Student: The target is the acyl carrier protein from Nonomuraea.

Target sequence: MRDADPADVDRHVTDIWNTVLAVGPGEADATFGELGGTALAALRMAAQIEDRLGVAIAPVTLLHDGTLGALLGRVRAEHAGRCGP

Starting minibinder: SISEEEYKENGVKERVLSLGPLTVDVLETSLGNRYFYIGIDYEEEGKKLSKEELKENFEKILDVLGVSEEERKALEKTLEFLIENGIKDAIVHQ

The two are predicted to dock like this:
Amino acid sequence: MRDADPADVDRHVTDIWNTVLAVGPGEADATFGELGGTALAALRMAAQIEDRLGVAIAPVTLLHDGTLGALLGRVRAEHAGRCGP
Amino acid sequence: SISEEEYKENGVKERVLSLGPLTVDVLETSLGNRYFYIGIDYEEEGKKLSKEELKENFEKILDVLGVSEEERKALEKTLEFLIENGIKDAIVHQ
Repeated sequence: MRDADPADVDRHVTDIWNTVLAVGPGEADATFGELGGTALAALRMAAQIEDRLGVAIAPVTLLHDGTLGALLGRVRAEHAGRCGP
Repeated sequence: SISEEEYKENGVKERVLSLGPLTVDVLETSLGNRYFYIGIDYEEEGKKLSKEELKENFEKILDVLGVSEEERKALEKTLEFLIENGIKDAIVHQ
């Protein structure tokens, strides 16, 4: 069972980011491109985010060379919209 | 002939189909939504295909994948854009 509260959202997205991009500790501020992110990596991340959280994130947004923090913000916003008022 | 690999990781099914310079990678979530990657290898010597041959081979890949009418239209539009502009890859999603 996967919990979908805000803390779990961050944990899932961070796990996906770190796993797909093979990120070690201490690379918190690196961008998608600096970590070697490719179009396929972006696709894999978007698919896994949807699968775990039910949130649709356009893979192209990852290719704009954002950080994990930017991705977290976007996923939180989309996830909050699915929970309603 | 089309080569194909399948595997599943973290609940996401992935199929990779290749024919000549074309690669299509399809990821399907447990909810049934599909994400597509299209890749074209323009630099492979001895394997230059005309635009029409690329389109023909792409249709063969799509037939093996079993895409919906809406998916086919989006994928075909994307392939044409890539070829017209010499772009090597793209993502197609909803």

Tutor: Every structure and every effect on binding here is a model's prediction, with no assay behind it.

Student: What does N10T/V12A/S30A do to the binder?

Tutor: It is disfavored by the calculation and has no reliable pose. Binder Asn10 only grazes the target, but Val12 packs against target Ala47, Gln48 and Asp51, and Ser30 hydrogen-bonds to Asp51. Two alanines plausibly weaken that grip, though no single change can be blamed.

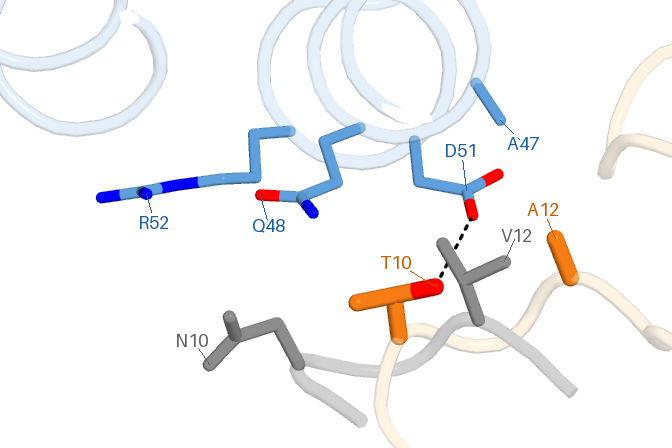
V12A and N10T near target Ala47, Gln48, Asp51 and Arg52, with old side chains gray, new ones orange and target residues blue. Dashes in these pictures mark polar contacts in a single prediction; some don't hold up in repeat predictions, and the text doesn't count them.

Student: And Y7E, in the first strand?

Tutor: The prediction is about level. Neither tyrosine nor glutamate makes steady target contact there, so the starting design remains the current lead.

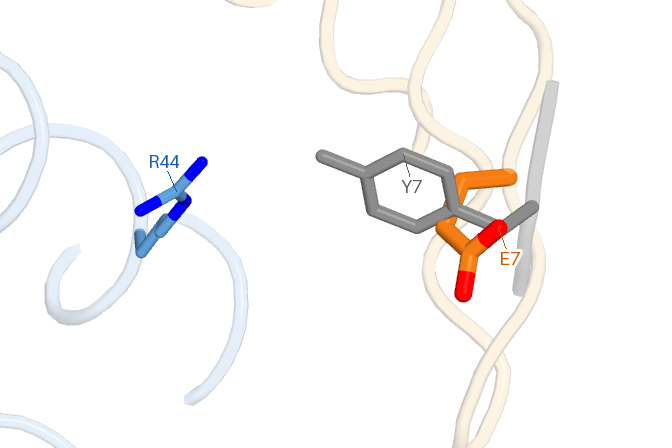
Y7E with target Arg44.

Student: How about E14N/T29S/L31P?

Tutor: That candidate comes out far behind, with an uncertain pose. Asparagine cannot keep binder Glu14's salt bridge to target Arg44, and serine offers less than Thr29 to target Ala47, Glu50 and Asp51. Proline may also constrain the loop at 31, which only brushes the target.

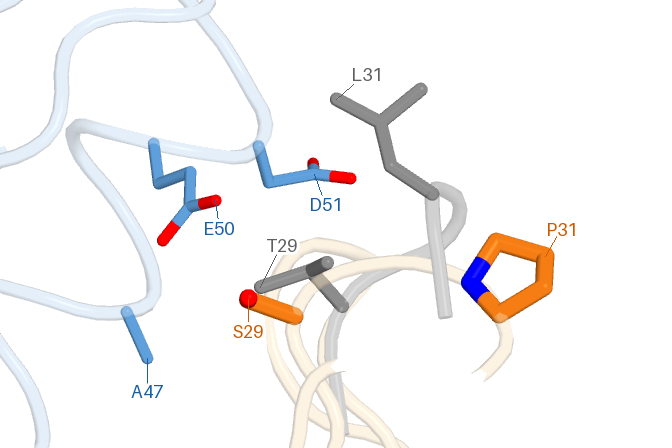
T29S and L31P near target Ala47, Glu50 and Asp51.

Student: What about N10H/S30R, both in loops?

Tutor: The calculation disfavors it and settles on no pose. Arginine might seem suited to target Asp51, but it replaces a small serine already hydrogen-bonded there. Crowding is possible, and the histidine could also matter.

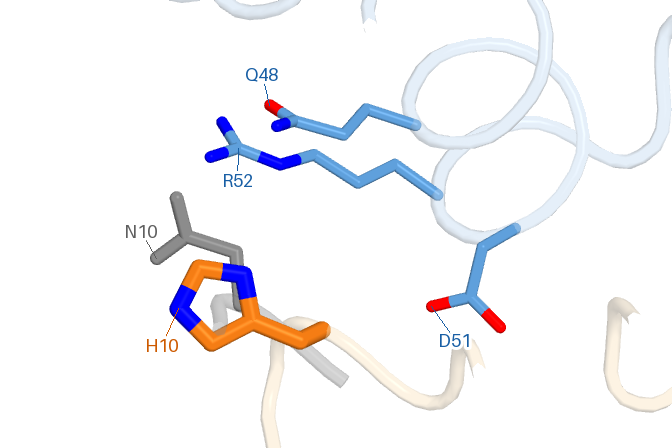
N10H near target Gln48, Asp51 and Arg52.

Student: Does D25E/S50N matter?

Tutor: It comes out about even and is not kept. The longer binder Glu25 still packs on target Leu40 and reaches Arg44 for a salt bridge, while binder position 50 has no steady contact. An added salt bridge need not improve a design.

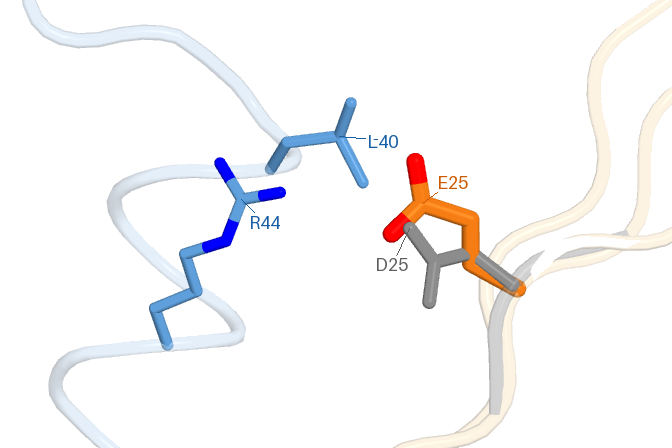
D25E beside target Leu40 and Arg44.

Student: How does N10K/G11A/L27I fare?

Tutor: It falls behind in the prediction, without a trustworthy pose. Binder Leu27 lies against target Leu43, Arg44 and Ala47, where isoleucine's earlier branching may fit poorly. Lys10 could also repel target Arg52, and Ala11 stiffens a loop that skims target Asp51.

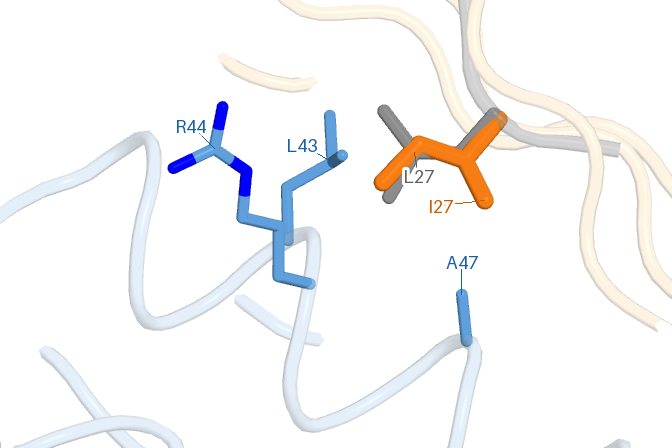
L27I against target Leu43, Arg44 and Ala47.

Student: And Q94S, at the C-terminus?

Tutor: The calculation is essentially indifferent. Neither side chain touches the target consistently.

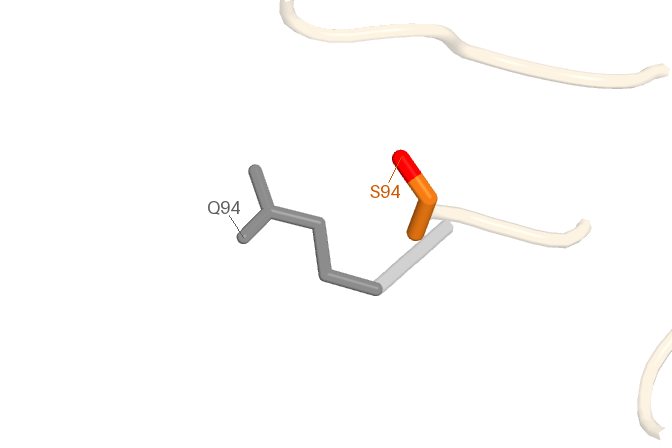
Q94S, with the old binder laid onto the new pose and no target residue close enough to draw.

Student: What happens with L27E?

Tutor: It is disfavored, and the pose becomes unreliable. This single change points directly at binder Leu27, in the third strand. Glutamate could in principle pair with target Arg44, but putting a charge against Leu43 and Ala47 probably costs more.

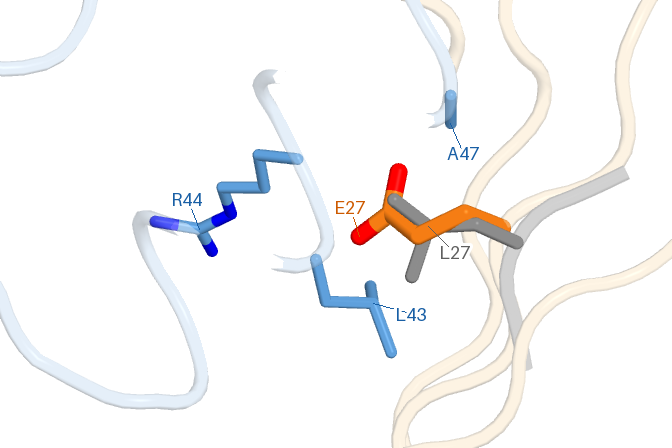
L27E facing target Leu43, Arg44 and Ala47.

Student: What about N10D/N33S?

Tutor: It comes out ahead and becomes the current lead. Binder Asp10 turns a glancing contact into a salt bridge with target Arg52. Ser33 keeps asparagine's hydrogen bond to target Glu50 but not its packing. The charge pair is a plausible explanation, though neither change is tested alone.

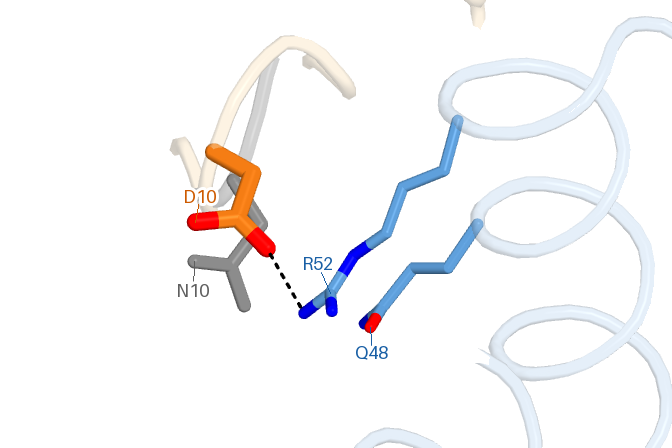
N10D near target Gln48 and Arg52.

Student: And G11L on that background?

Tutor: The prediction puts it behind. Like glycine, leucine only skims target Asp51, so the contacts don't explain the loss. Perhaps the binder loop needs glycine's backbone freedom.

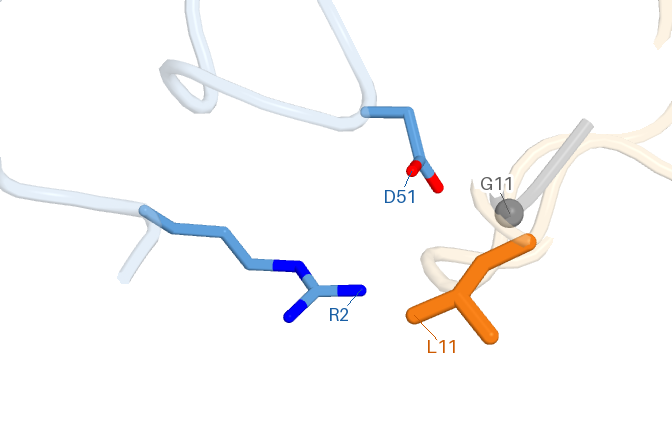
G11L with target Arg2 and Asp51.

Student: How about E14L/Y37H?

Tutor: The pair is strongly disfavored, with no dependable pose. It removes the charge that binder Glu14 offers target Arg44, and puts a smaller, more polar ring where Tyr37 covers target Ala39 and Leu40.

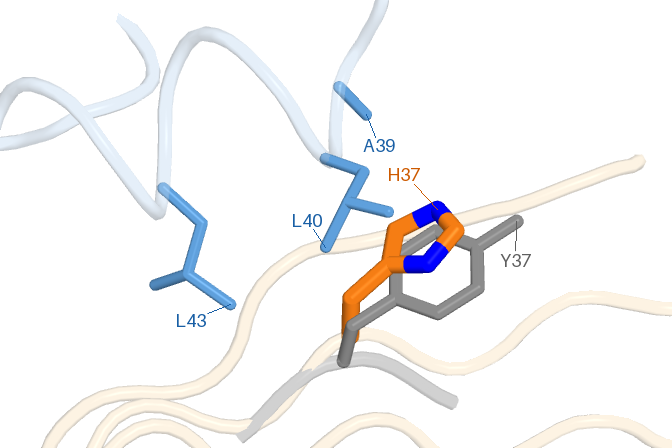
Y37H near target Ala39, Leu40 and Leu43.

Student: What if the combination is V12A/E14L?

Tutor: It lands far behind too, again with an uncertain pose. Both changes sit in the second strand, trimming the packing around target Ala47 and giving up the Arg44 salt bridge. E14L is common to both candidates, which makes it a suspect without isolating it.

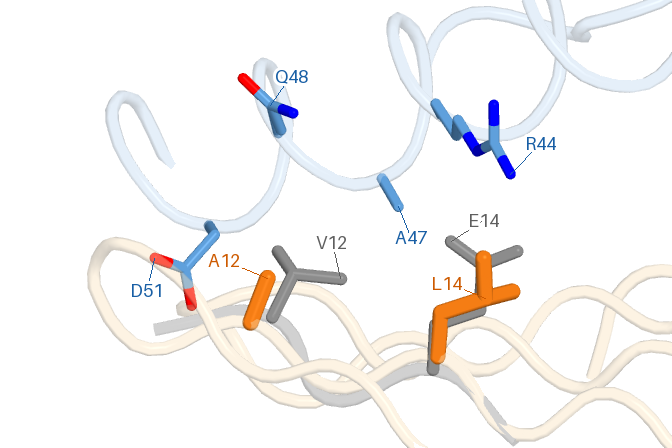
V12A/E14L laid onto the earlier design's pose, near target Arg44, Ala47, Gln48 and Asp51.

Student: And S30A/Y37H?

Tutor: The calculation disfavors it. Binder Ala30 keeps the backbone hydrogen bond to target Asp51 but has no hydroxyl for the other one. His37 holds target Leu40 and loses Ala39. Binder Thr29 and Tyr35 also stop packing on target Asp51 and Glu50, respectively, suggesting a looser fit overall.

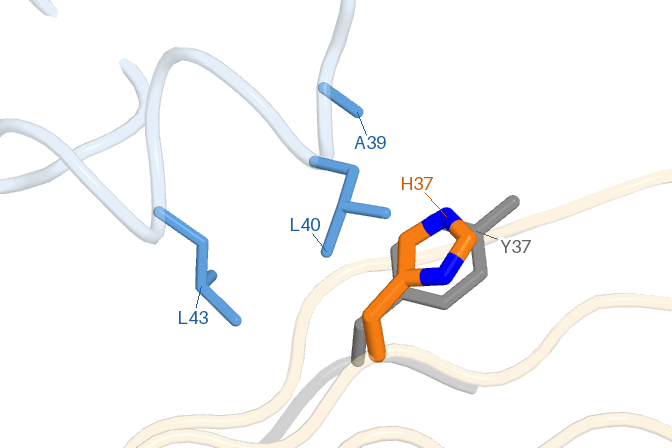
Y37H beside target Ala39, Leu40 and Leu43.

Student: What does E14W do?

Tutor: It is favored and takes over as the current lead. Binder Trp14 trades the salt bridge for packing on target Leu40 and Arg44. Binder Glu9 now pairs with Arg44, and Asp10 packs on target Gln48. So position 14 need not be acidic. A broad ring probably covers this patch in a way asparagine or leucine cannot, although those two only appear alongside other changes.

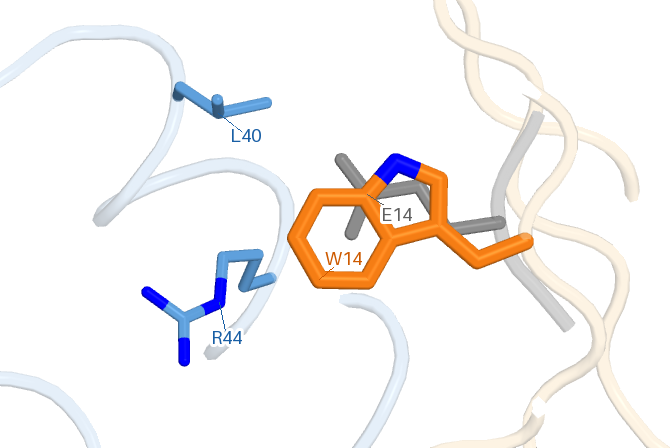
E14W against target Leu40 and Arg44.

Student: How does Y35W/H93A compare?

Tutor: It comes out far behind. Binder Trp35, in the fourth strand, still packs on target Leu43, Ala46, Ala47 and Pro59, but loses tyrosine's hydrogen bond and packing with Glu50. Binder Thr29, Leu31 and Tyr37 gain contacts, while Asp10 loses target Arg52 and Val12 loses target Gln48 and Asp51. Position 93 has no steady contact before or after, so I suspect the larger ring shifts the binder.

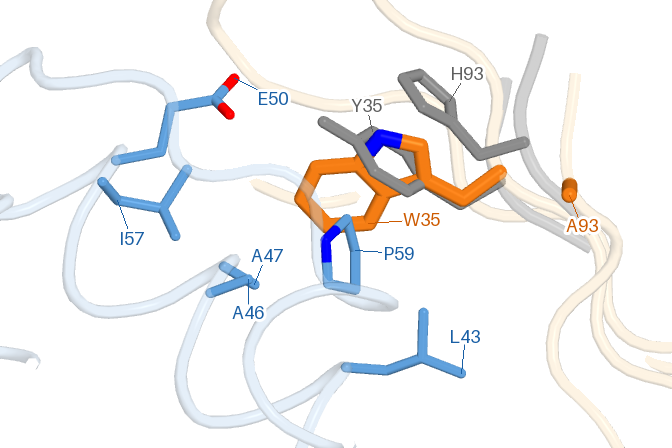
Y35W/H93A, with the old binder laid onto the new pose, near target Leu43, Ala46, Ala47, Glu50 and Pro59.

Student: What about L31K/K47N/F58L?

Tutor: The calculation favors it, making it the current lead. Binder Leu31 packs on target Arg2, whereas Lys31 only brushes target Met1 and Asp51. Binder positions 47 and 58, the latter in a helix, have no steady target contact either way. The contacts leave this gain unexplained.

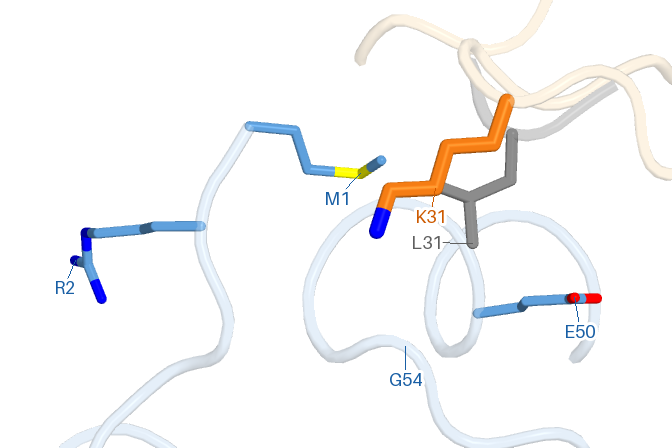
L31K near target Met1, Arg2, Glu50 and Gly54.

Student: And E9D/Y35R?

Tutor: It trails in the prediction. Binder Asp9 keeps the salt bridge to target Arg44 and hydrogen bond to Gln48. Arg35 gains a salt bridge with target Glu50 and a hydrogen bond to the Ile57 backbone, but loses Pro59. Binder Asp25 and Ile91 also lose target Leu40 and Leu43, respectively. The new polar bonds apparently don't repay the lost packing.

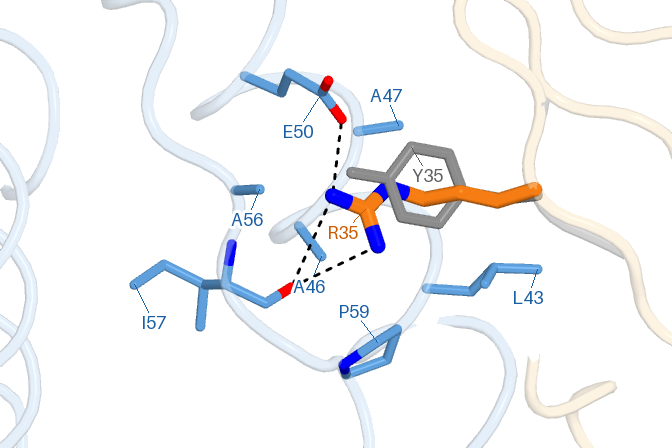
Y35R near target Leu43, Ala46, Ala47, Glu50, Ile57 and Pro59.

Student: Which design is best overall?

Tutor: The one carrying N10D/E14W/L31K/N33S/K47N/F58L. It comes out far ahead of the start, with a confidently predicted interface.

Final sequence: SISEEEYKEDGVKWRVLSLGPLTVDVLETSKGSRYFYIGIDYEEEGNKLSKEELKENLEKILDVLGVSEEERKALEKTLEFLIENGIKDAIVHQ

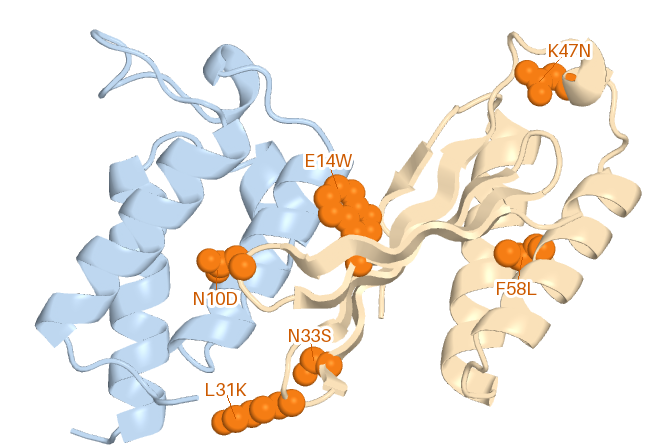
The final complex, with the target pale blue, the binder pale orange and side chains that differ from the start as orange spheres.

Student: So what does this target want from a binder?

Tutor: The predictions favor a sheet that covers the target's helical patch of Ala39, Leu40, Leu43, Ala46 and Ala47, along with Pro59. Binder Val12, Leu27, Thr29 and Ile91 supply compact packing, and Trp14, Tyr35 and Tyr37 supply rings. Tyrosine seems to suit position 35 because it both packs and hydrogen-bonds to target Glu50.

Around that patch, they favor acids at binder positions 9 and 10, facing target Arg44 and Arg52, and serines at 30 and 33, bonding to target Asp51 and Glu50.

They argue against glutamate at binder position 27 and leucine in place of Gly11. Less certainly, since these changes come in combinations, they disfavor shrinking Val12 or Tyr37, replacing Ser30 or Tyr35, and putting asparagine or leucine at 14. Here, an extra salt bridge looks like a poor trade if it costs hydrophobic coverage.